# Fitting a Minibinder to a Helicase Loader

A leucine on one of the target's helices sat in the middle of this binding site, with an arginine farther along that helix and a stretch of accessible backbone nearby. The target was the replicative helicase loader/inhibitor from Bacillaceae, and its partner was a helical minibinder of 91 residues. All structures and outcomes here were computed rather than measured, so each verdict on binding is a prediction from a modelled interface.

Target sequence: MNKKQTIEVFKTIRDVFPSFEVTQRKIDLWTSLLKNDNPALVMRNTENHLKNEKFPPAIAHISAPKSYEMEKKAYQLKVKKWEEEARGESSSRKISTIESSKER

Starting binder: MSRKEKLKELFKKLRELMREVLAEFGGKSPDLESVIMYLSKKLKEEDYNPDVIEPLIDFLRDEIEEVEDEEARKKFLRRLERIEREYEKVR

I will always mark the target's residues as such; the rest belong to the binder. On binder helix 2, Ser34, Met37 and Lys41 met the target's stretch from Ala58 to Ser63, while Tyr38 reached that central leucine, the target's Leu33. Helix 3 ran from there to the target's Arg25, which formed a salt bridge with Glu63.

At each step, a script edited the best design so far, which I will call the baseline. Edits were carried forward only if the result ranked better.

## The arginine and the central leucine

Step 1 combined Glu9→Asn, away from the interface on helix 1, with Asp62→Phe on helix 3, where the aspartate had only grazed the target's Arg25. The design ranked better, and both edits entered the baseline. Asn9 made no lasting contact, but Phe62 lay against the arginine. Aromatic rings stack well on arginine, so Phe62 was the likelier contributor, though it was not tested alone.

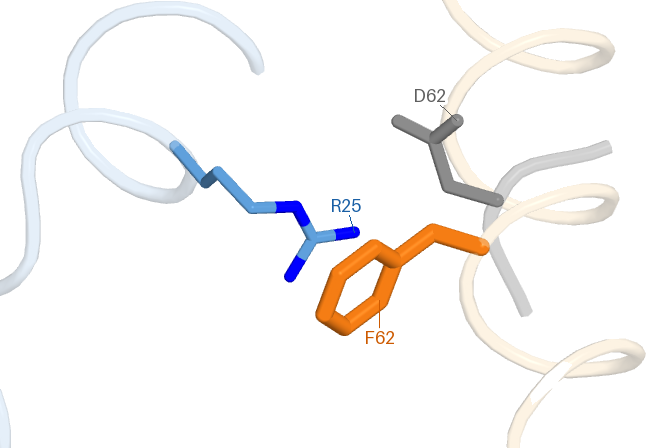
Asp62→Phe beside the target's Arg25, with the old side chain gray, the new one orange and the target's residues blue. Only one of the repeated predictions is pictured each time, with dashes for its possible hydrogen bonds; the text counts only contacts that most of the models share.

Step 2 made Tyr38→Phe and Pro55→Tyr. Tyr38 had nestled against the target's Leu33 and Ile59 and hydrogen-bonded to that leucine's backbone, while Pro55 rested on the target's Ser32. The variant ranked far worse and could not be placed reliably. The missing hydroxyl, the extra bulk at position 55, or both may have been responsible.

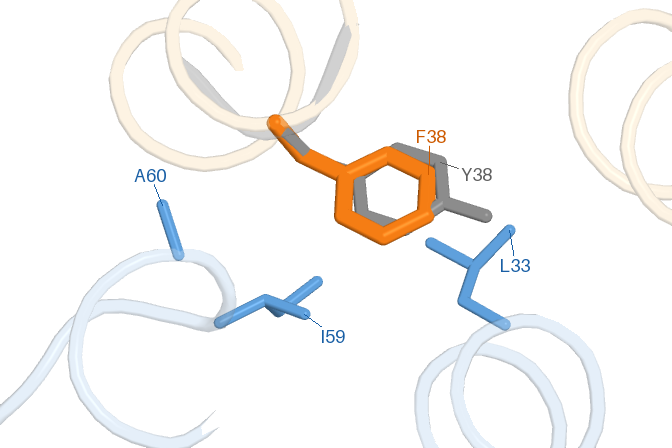
Tyr38→Phe near the target's Leu33, Ile59 and Ala60.

Step 3 paired Asp51→Glu, at a position without steady contact, with Phe62→Gly, which removed the ring from the target's Arg25. The modelled interaction got weaker. Glu51 gained a hydrogen bond to the target's Asn36, but Gly62 hardly reached the arginine. The lost packing, perhaps with glycine's tendency to loosen helices, seemed to outweigh the new bond.

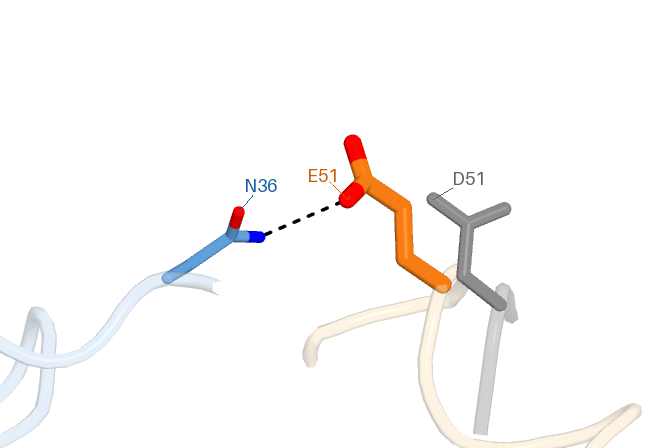
Asp51→Glu beside the target's Asn36.

In step 4, Leu56→Phe and Phe59→Tyr enlarged residues that lay against the target's Leu33 and Leu29, respectively. This ranked far worse. Both kept their partners, and packing appeared between Asp31 and the target's Lys26 and between Met37 and the target's Ala60. Lys41, however, lost its hydrogen bond to the backbone of the target's Ser63. The larger side chains may have altered how the helices settled.

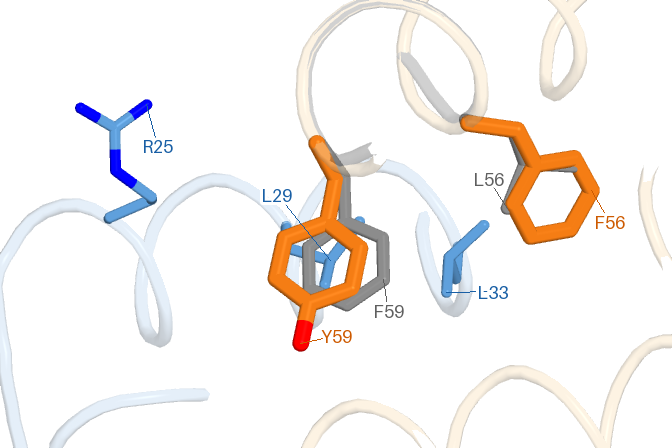
Phe59→Tyr and Leu56→Phe with the target's Arg25, Leu29 and Leu33.

## Helix 2 and the target's backbone

Step 5 tried Tyr38→Leu with Pro55→Tyr, changing the ring on the target's Leu33 and Ile59 and the proline on its Ser32. The result fell far below the baseline, with no dependable bound arrangement. Leucine could not supply tyrosine's hydrogen bond, but the repeated edit at position 55 left the cause ambiguous.

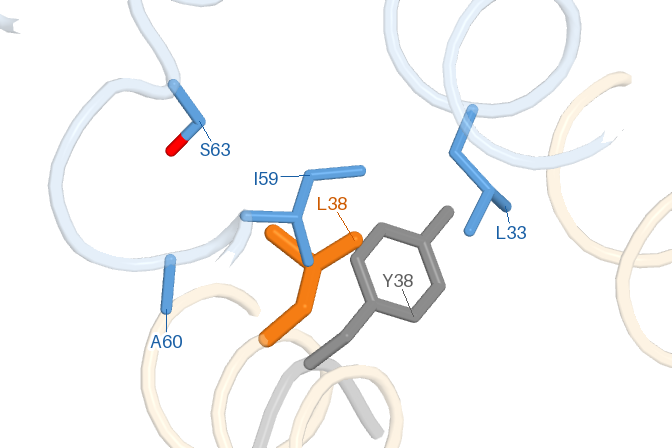
Tyr38→Leu among the target's Leu33, Ile59, Ala60 and Ser63.

Step 6 brought Ser34→Asn and Glu63→Gln. The serine had touched the target's Ala58 and hydrogen-bonded to the backbone of its Ile59; in this baseline, Glu63 only brushed the target's Arg25. The ranking was essentially unchanged, so the baseline stood. Asn34 kept serine's contacts and added packing on the target's Ile59, while Gln63 had no steady partner. As the binder shifted, Met37 traded the target's His61 for its Ala60, and Asp31 lost a salt bridge to the target's Lys26. Preserving the backbone bond may have made asparagine tolerable.

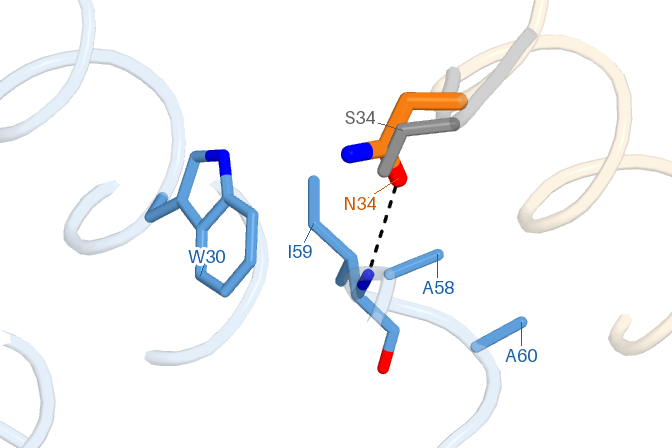
Ser34→Asn with the target's Trp30, Ala58, Ile59 and Ala60.

Step 7 joined Tyr38→Phe, at the target's Leu33 and Ile59, to Asn49→Gly, in a loop that skimmed the target's Asn36. The modelled interaction became much weaker. Phe38 retained the packing but lacked the backbone hydrogen bond, and Gly49 held no contact. The binder moved, with Val52 leaving the target's Leu33 and Asp51 bonding to its Asn36. This pointed to the tyrosine hydroxyl, although a more flexible loop could also have contributed.

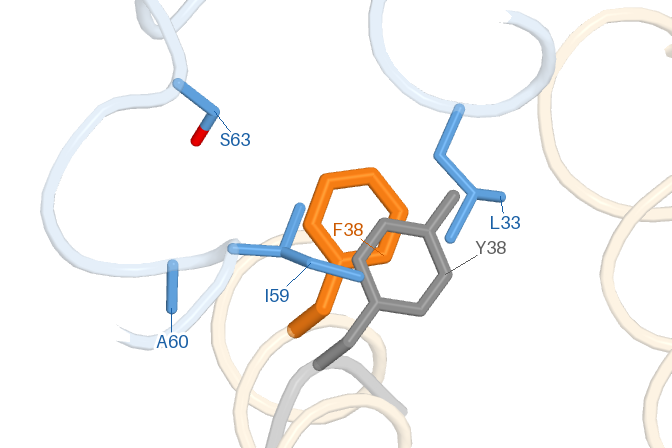
Tyr38→Phe with the target's Leu33, Ile59, Ala60 and Ser63.

Step 8 changed the same tyrosine and the ring on the target's Arg25, through Tyr38→Val and Phe62→Trp. It ranked far worse, and no convincing complex emerged. Valine was probably too short to fill tyrosine's place and had no hydroxyl to offer; tryptophan's effect could not be separated.

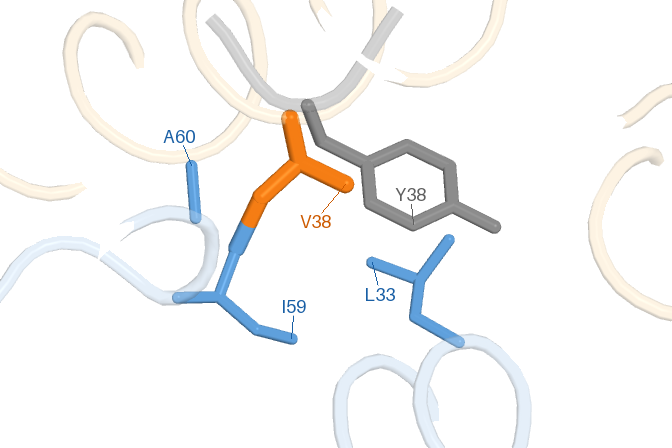
Tyr38→Val near the target's Leu33, Ile59 and Ala60.

In step 9, Ser34→Leu replaced the serine bonded to the target's Ile59, and Phe59→Tyr altered the ring on its Leu29. The ranking dropped steeply, and the binder's position became uncertain. Leucine may have crowded the target's backbone while leaving it without a polar partner, though Tyr59 had also featured in the loss at step 4.

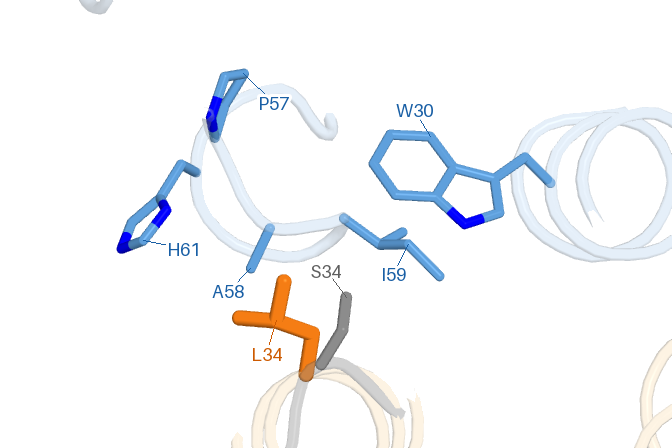
Ser34→Leu among the target's Trp30, Pro57, Ala58, Ile59 and His61.

Step 10 introduced Met37→Lys and Glu63→Trp. Methionine had covered the target's Ala58 and His61, while glutamate was just within reach of its Arg25. This pair ranked far worse, without a trustworthy placement. A charged tip plausibly suited that patch less than methionine's nonpolar chain, but the bulky tryptophan was a suspect too.

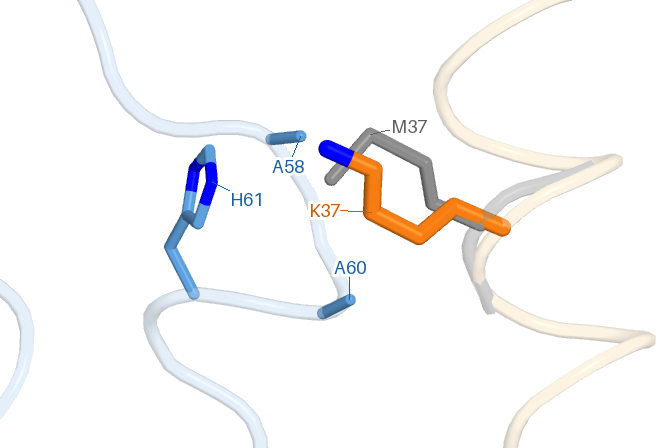
Met37→Lys beside the target's Ala58, Ala60 and His61.

Step 11 used Tyr38→Met, over the target's Leu33 and Ile59, and Glu63→Tyr, at the fringe of its Arg25. The modelled interaction weakened greatly, leaving no reliable contacts to inspect. Like the earlier replacements at position 38, methionine offered a nonpolar surface without the hydroxyl, which again seemed insufficient.

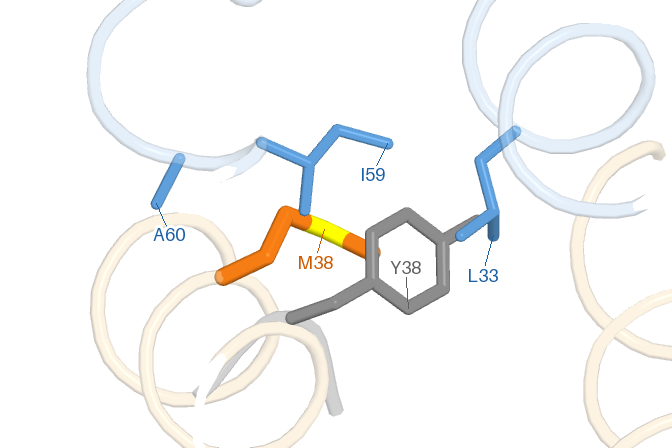
Tyr38→Met near the target's Leu33, Ile59 and Ala60.

Step 12 made Ser34→Tyr and Lys41→Tyr. Serine had bonded to the target's Ile59 backbone. Lysine had lain against the target's Ala60, bonding to the backbone there and to both backbone and side chain of the target's Ser63. The design ranked far worse and found no well-defined seat. Rigid rings probably could not reproduce the bonds made by a tiny serine and a long, flexible lysine.

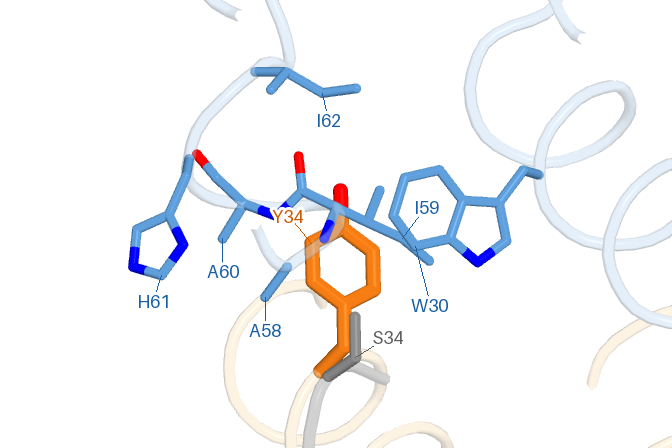
Ser34→Tyr with the target's Trp30 and its residues Ala58 through Ile62.

## Helix 3 along the leucines

Step 13 combined Leu56→Phe, against the target's Leu33, with Glu63→Trp, where contact with its Arg25 was faint. It ranked far below the baseline, with the binding geometry unresolved. Each edit had already appeared in a large loss, so crowding at position 56 was plausible but unproven.

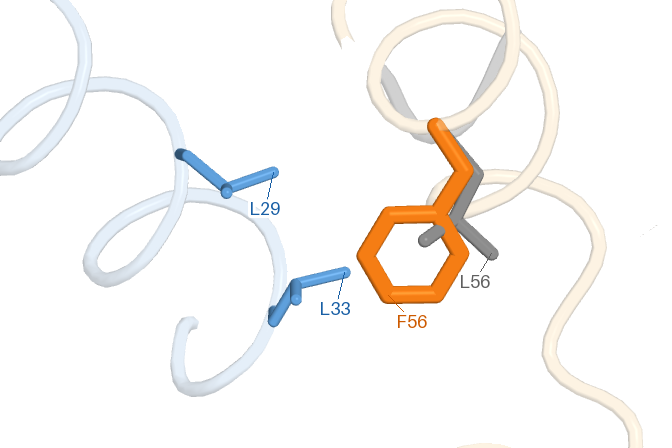
Leu56→Phe beside the target's Leu29 and Leu33.

In step 14, Val52→Tyr enlarged a residue on the target's Leu33, while Phe59→Val shrank one on its Leu29. The modelled interaction got much weaker. Tyr52 made only glancing contact with the target's Leu33, Asn36 and Asp37, while Val59 still met its leucine. Tyrosine may have been too long to tuck in, and valine too small to cover as much surface.

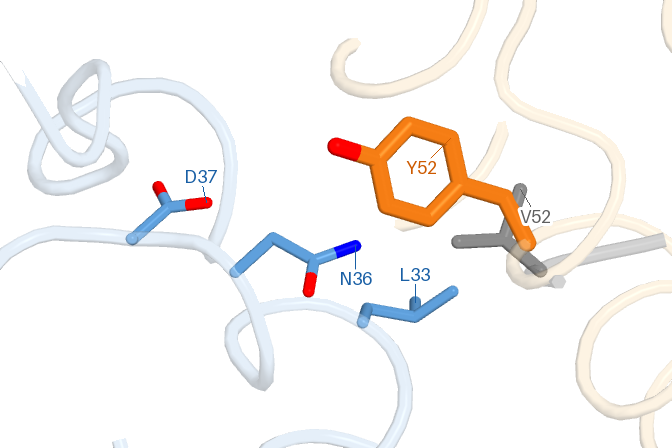
Val52→Tyr with the target's Leu33, Asn36 and Asp37.

Step 15 made Val52→Ile at the target's Leu33 and Phe62→Tyr at its Arg25. The design ranked about level with the baseline and was not kept. Both new residues packed against the same partners as before, suggesting room for an extra carbon and a hydroxyl but little use for them.

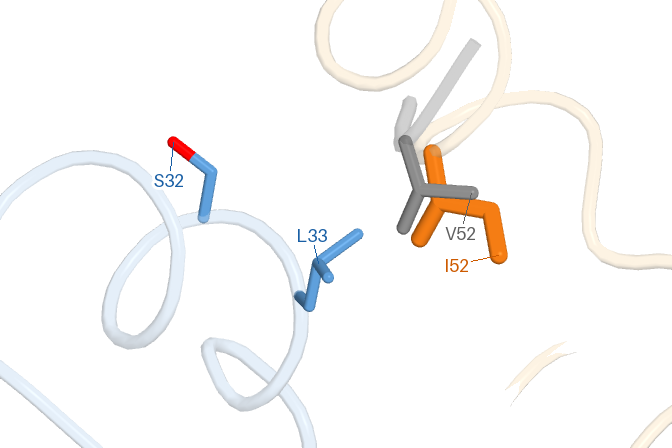
Val52→Ile beside the target's Ser32 and Leu33.

## Around the target's Ala60 and Leu33

Step 16 paired Lys41→Ala with Phe59→Leu. The lysine had bonded to the target's Ala60 and Ser63, and the phenylalanine had covered its Leu29. A far worse ranking followed. Leu59 still packed there, but Ala41 lost steady contact with the target, making the missing hydrogen bonds the likelier cause.

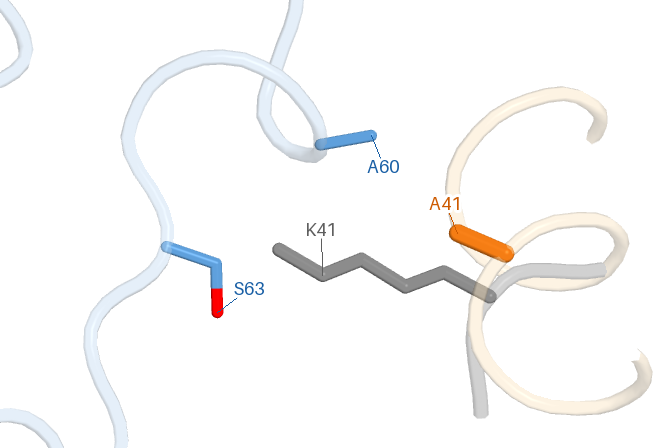
Lys41→Ala near the target's Ala60 and Ser63.

Step 17 changed that lysine again, with Lys41→Ile, and added Met37→Ala over the target's Ala58 and His61. The modelled interaction was far weaker, and the binder could not be positioned with confidence. Shortening one side chain and removing the other's amino group probably stripped both packing and hydrogen bonds from neighbouring helical turns.

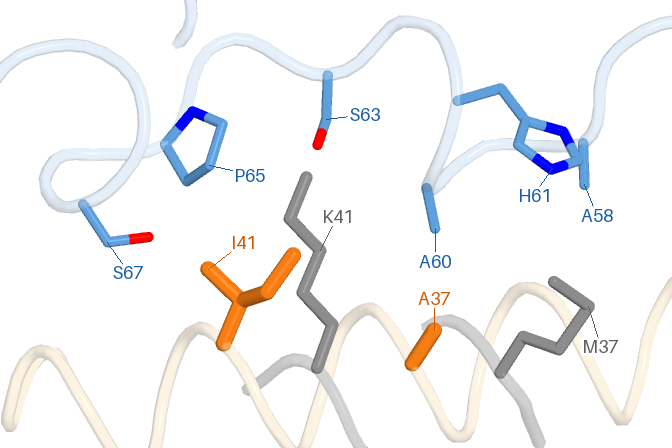
Lys41→Ile and Met37→Ala with the target's Ala58, Ala60, His61 and Ser63.

Step 18 tried Met37→Ser on the same patch and Glu63→Lys at the edge of the target's Arg25. It ranked far worse, yielding no credible bound structure. Serine may have left the patch uncovered, and lysine may have repelled the arginine.

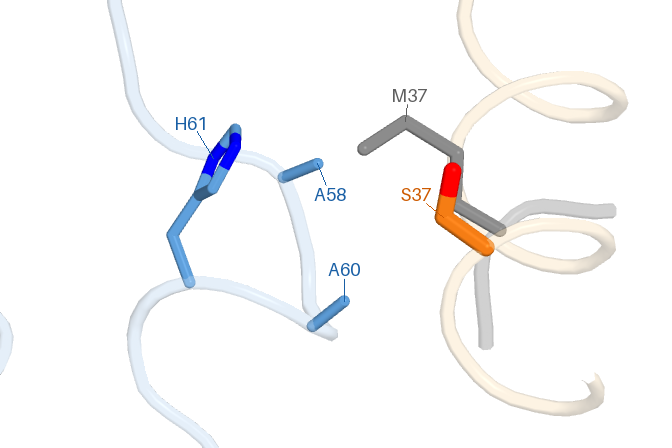
Met37→Ser beside the target's Ala58, Ala60 and His61.

Step 19 combined Glu16→Ala, on helix 1 without steady target contact, with Val52→His, where valine had rested on the target's Leu33. The modelled interaction got stronger, and both edits were kept. His52 preserved the packing and added a hydrogen bond to that leucine's backbone, while Met37 gained contact with the target's Ala60. Ala16 stayed clear of the interface, so histidine's compact, polar ring was the likelier source of the gain, though alanine might have steadied its helix.

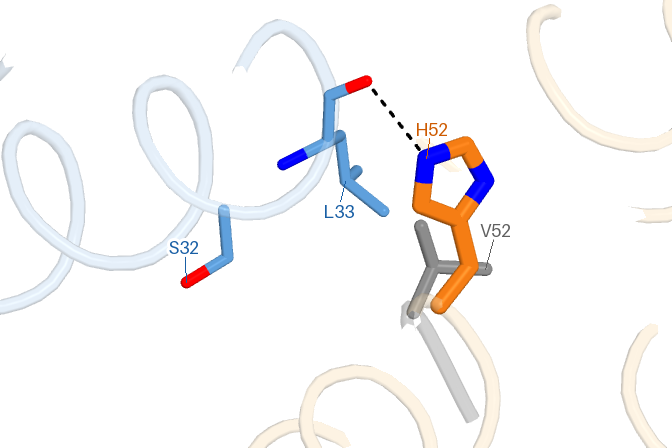
Val52→His beside the target's Ser32 and Leu33.

## The whole interface

The best design came from step 19 and carried Glu9→Asn, Glu16→Ala, Val52→His and Asp62→Phe. It ranked far better than the start, with a confidently predicted interface.

Final binder: MSRKEKLKNLFKKLRALMREVLAEFGGKSPDLESVIMYLSKKLKEEDYNPDHIEPLIDFLRFEIEEVEDEEARKKFLRRLERIEREYEKVR

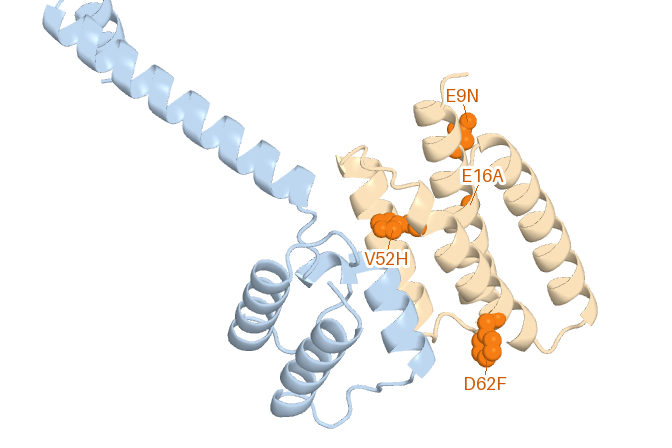
The final complex, with the target pale blue, the binder pale orange and side chains that differ from the start as orange spheres.

What did this target ask of a binder? Because edits came in pairs, each preference is an inference, but the predictions favored nonpolar packing combined with hydrogen bonds to the target's backbone. Tyr38 and His52 supplied both at the target's Leu33. Along the target's Ala58 to Ser63, the favored arrangement was a small polar residue at position 34, serine or asparagine, followed by a flexible, nonpolar Met37 and a long, hydrogen-bonding Lys41.

On helix 3, the predictions favored keeping Pro55, Leu56 and Phe59 against the target's Ser32, Leu33 and Leu29, with phenylalanine or tyrosine at position 62 against its Arg25. On helix 2, Asp31 added a salt bridge to the target's Lys26. The designs to avoid, by these predictions, were those that removed the hydrogen-bonding groups at positions 34, 38 or 41, shortened or charged Met37, or placed bulky phenylalanine or tyrosine rings at positions 34, 52, 55 or 56.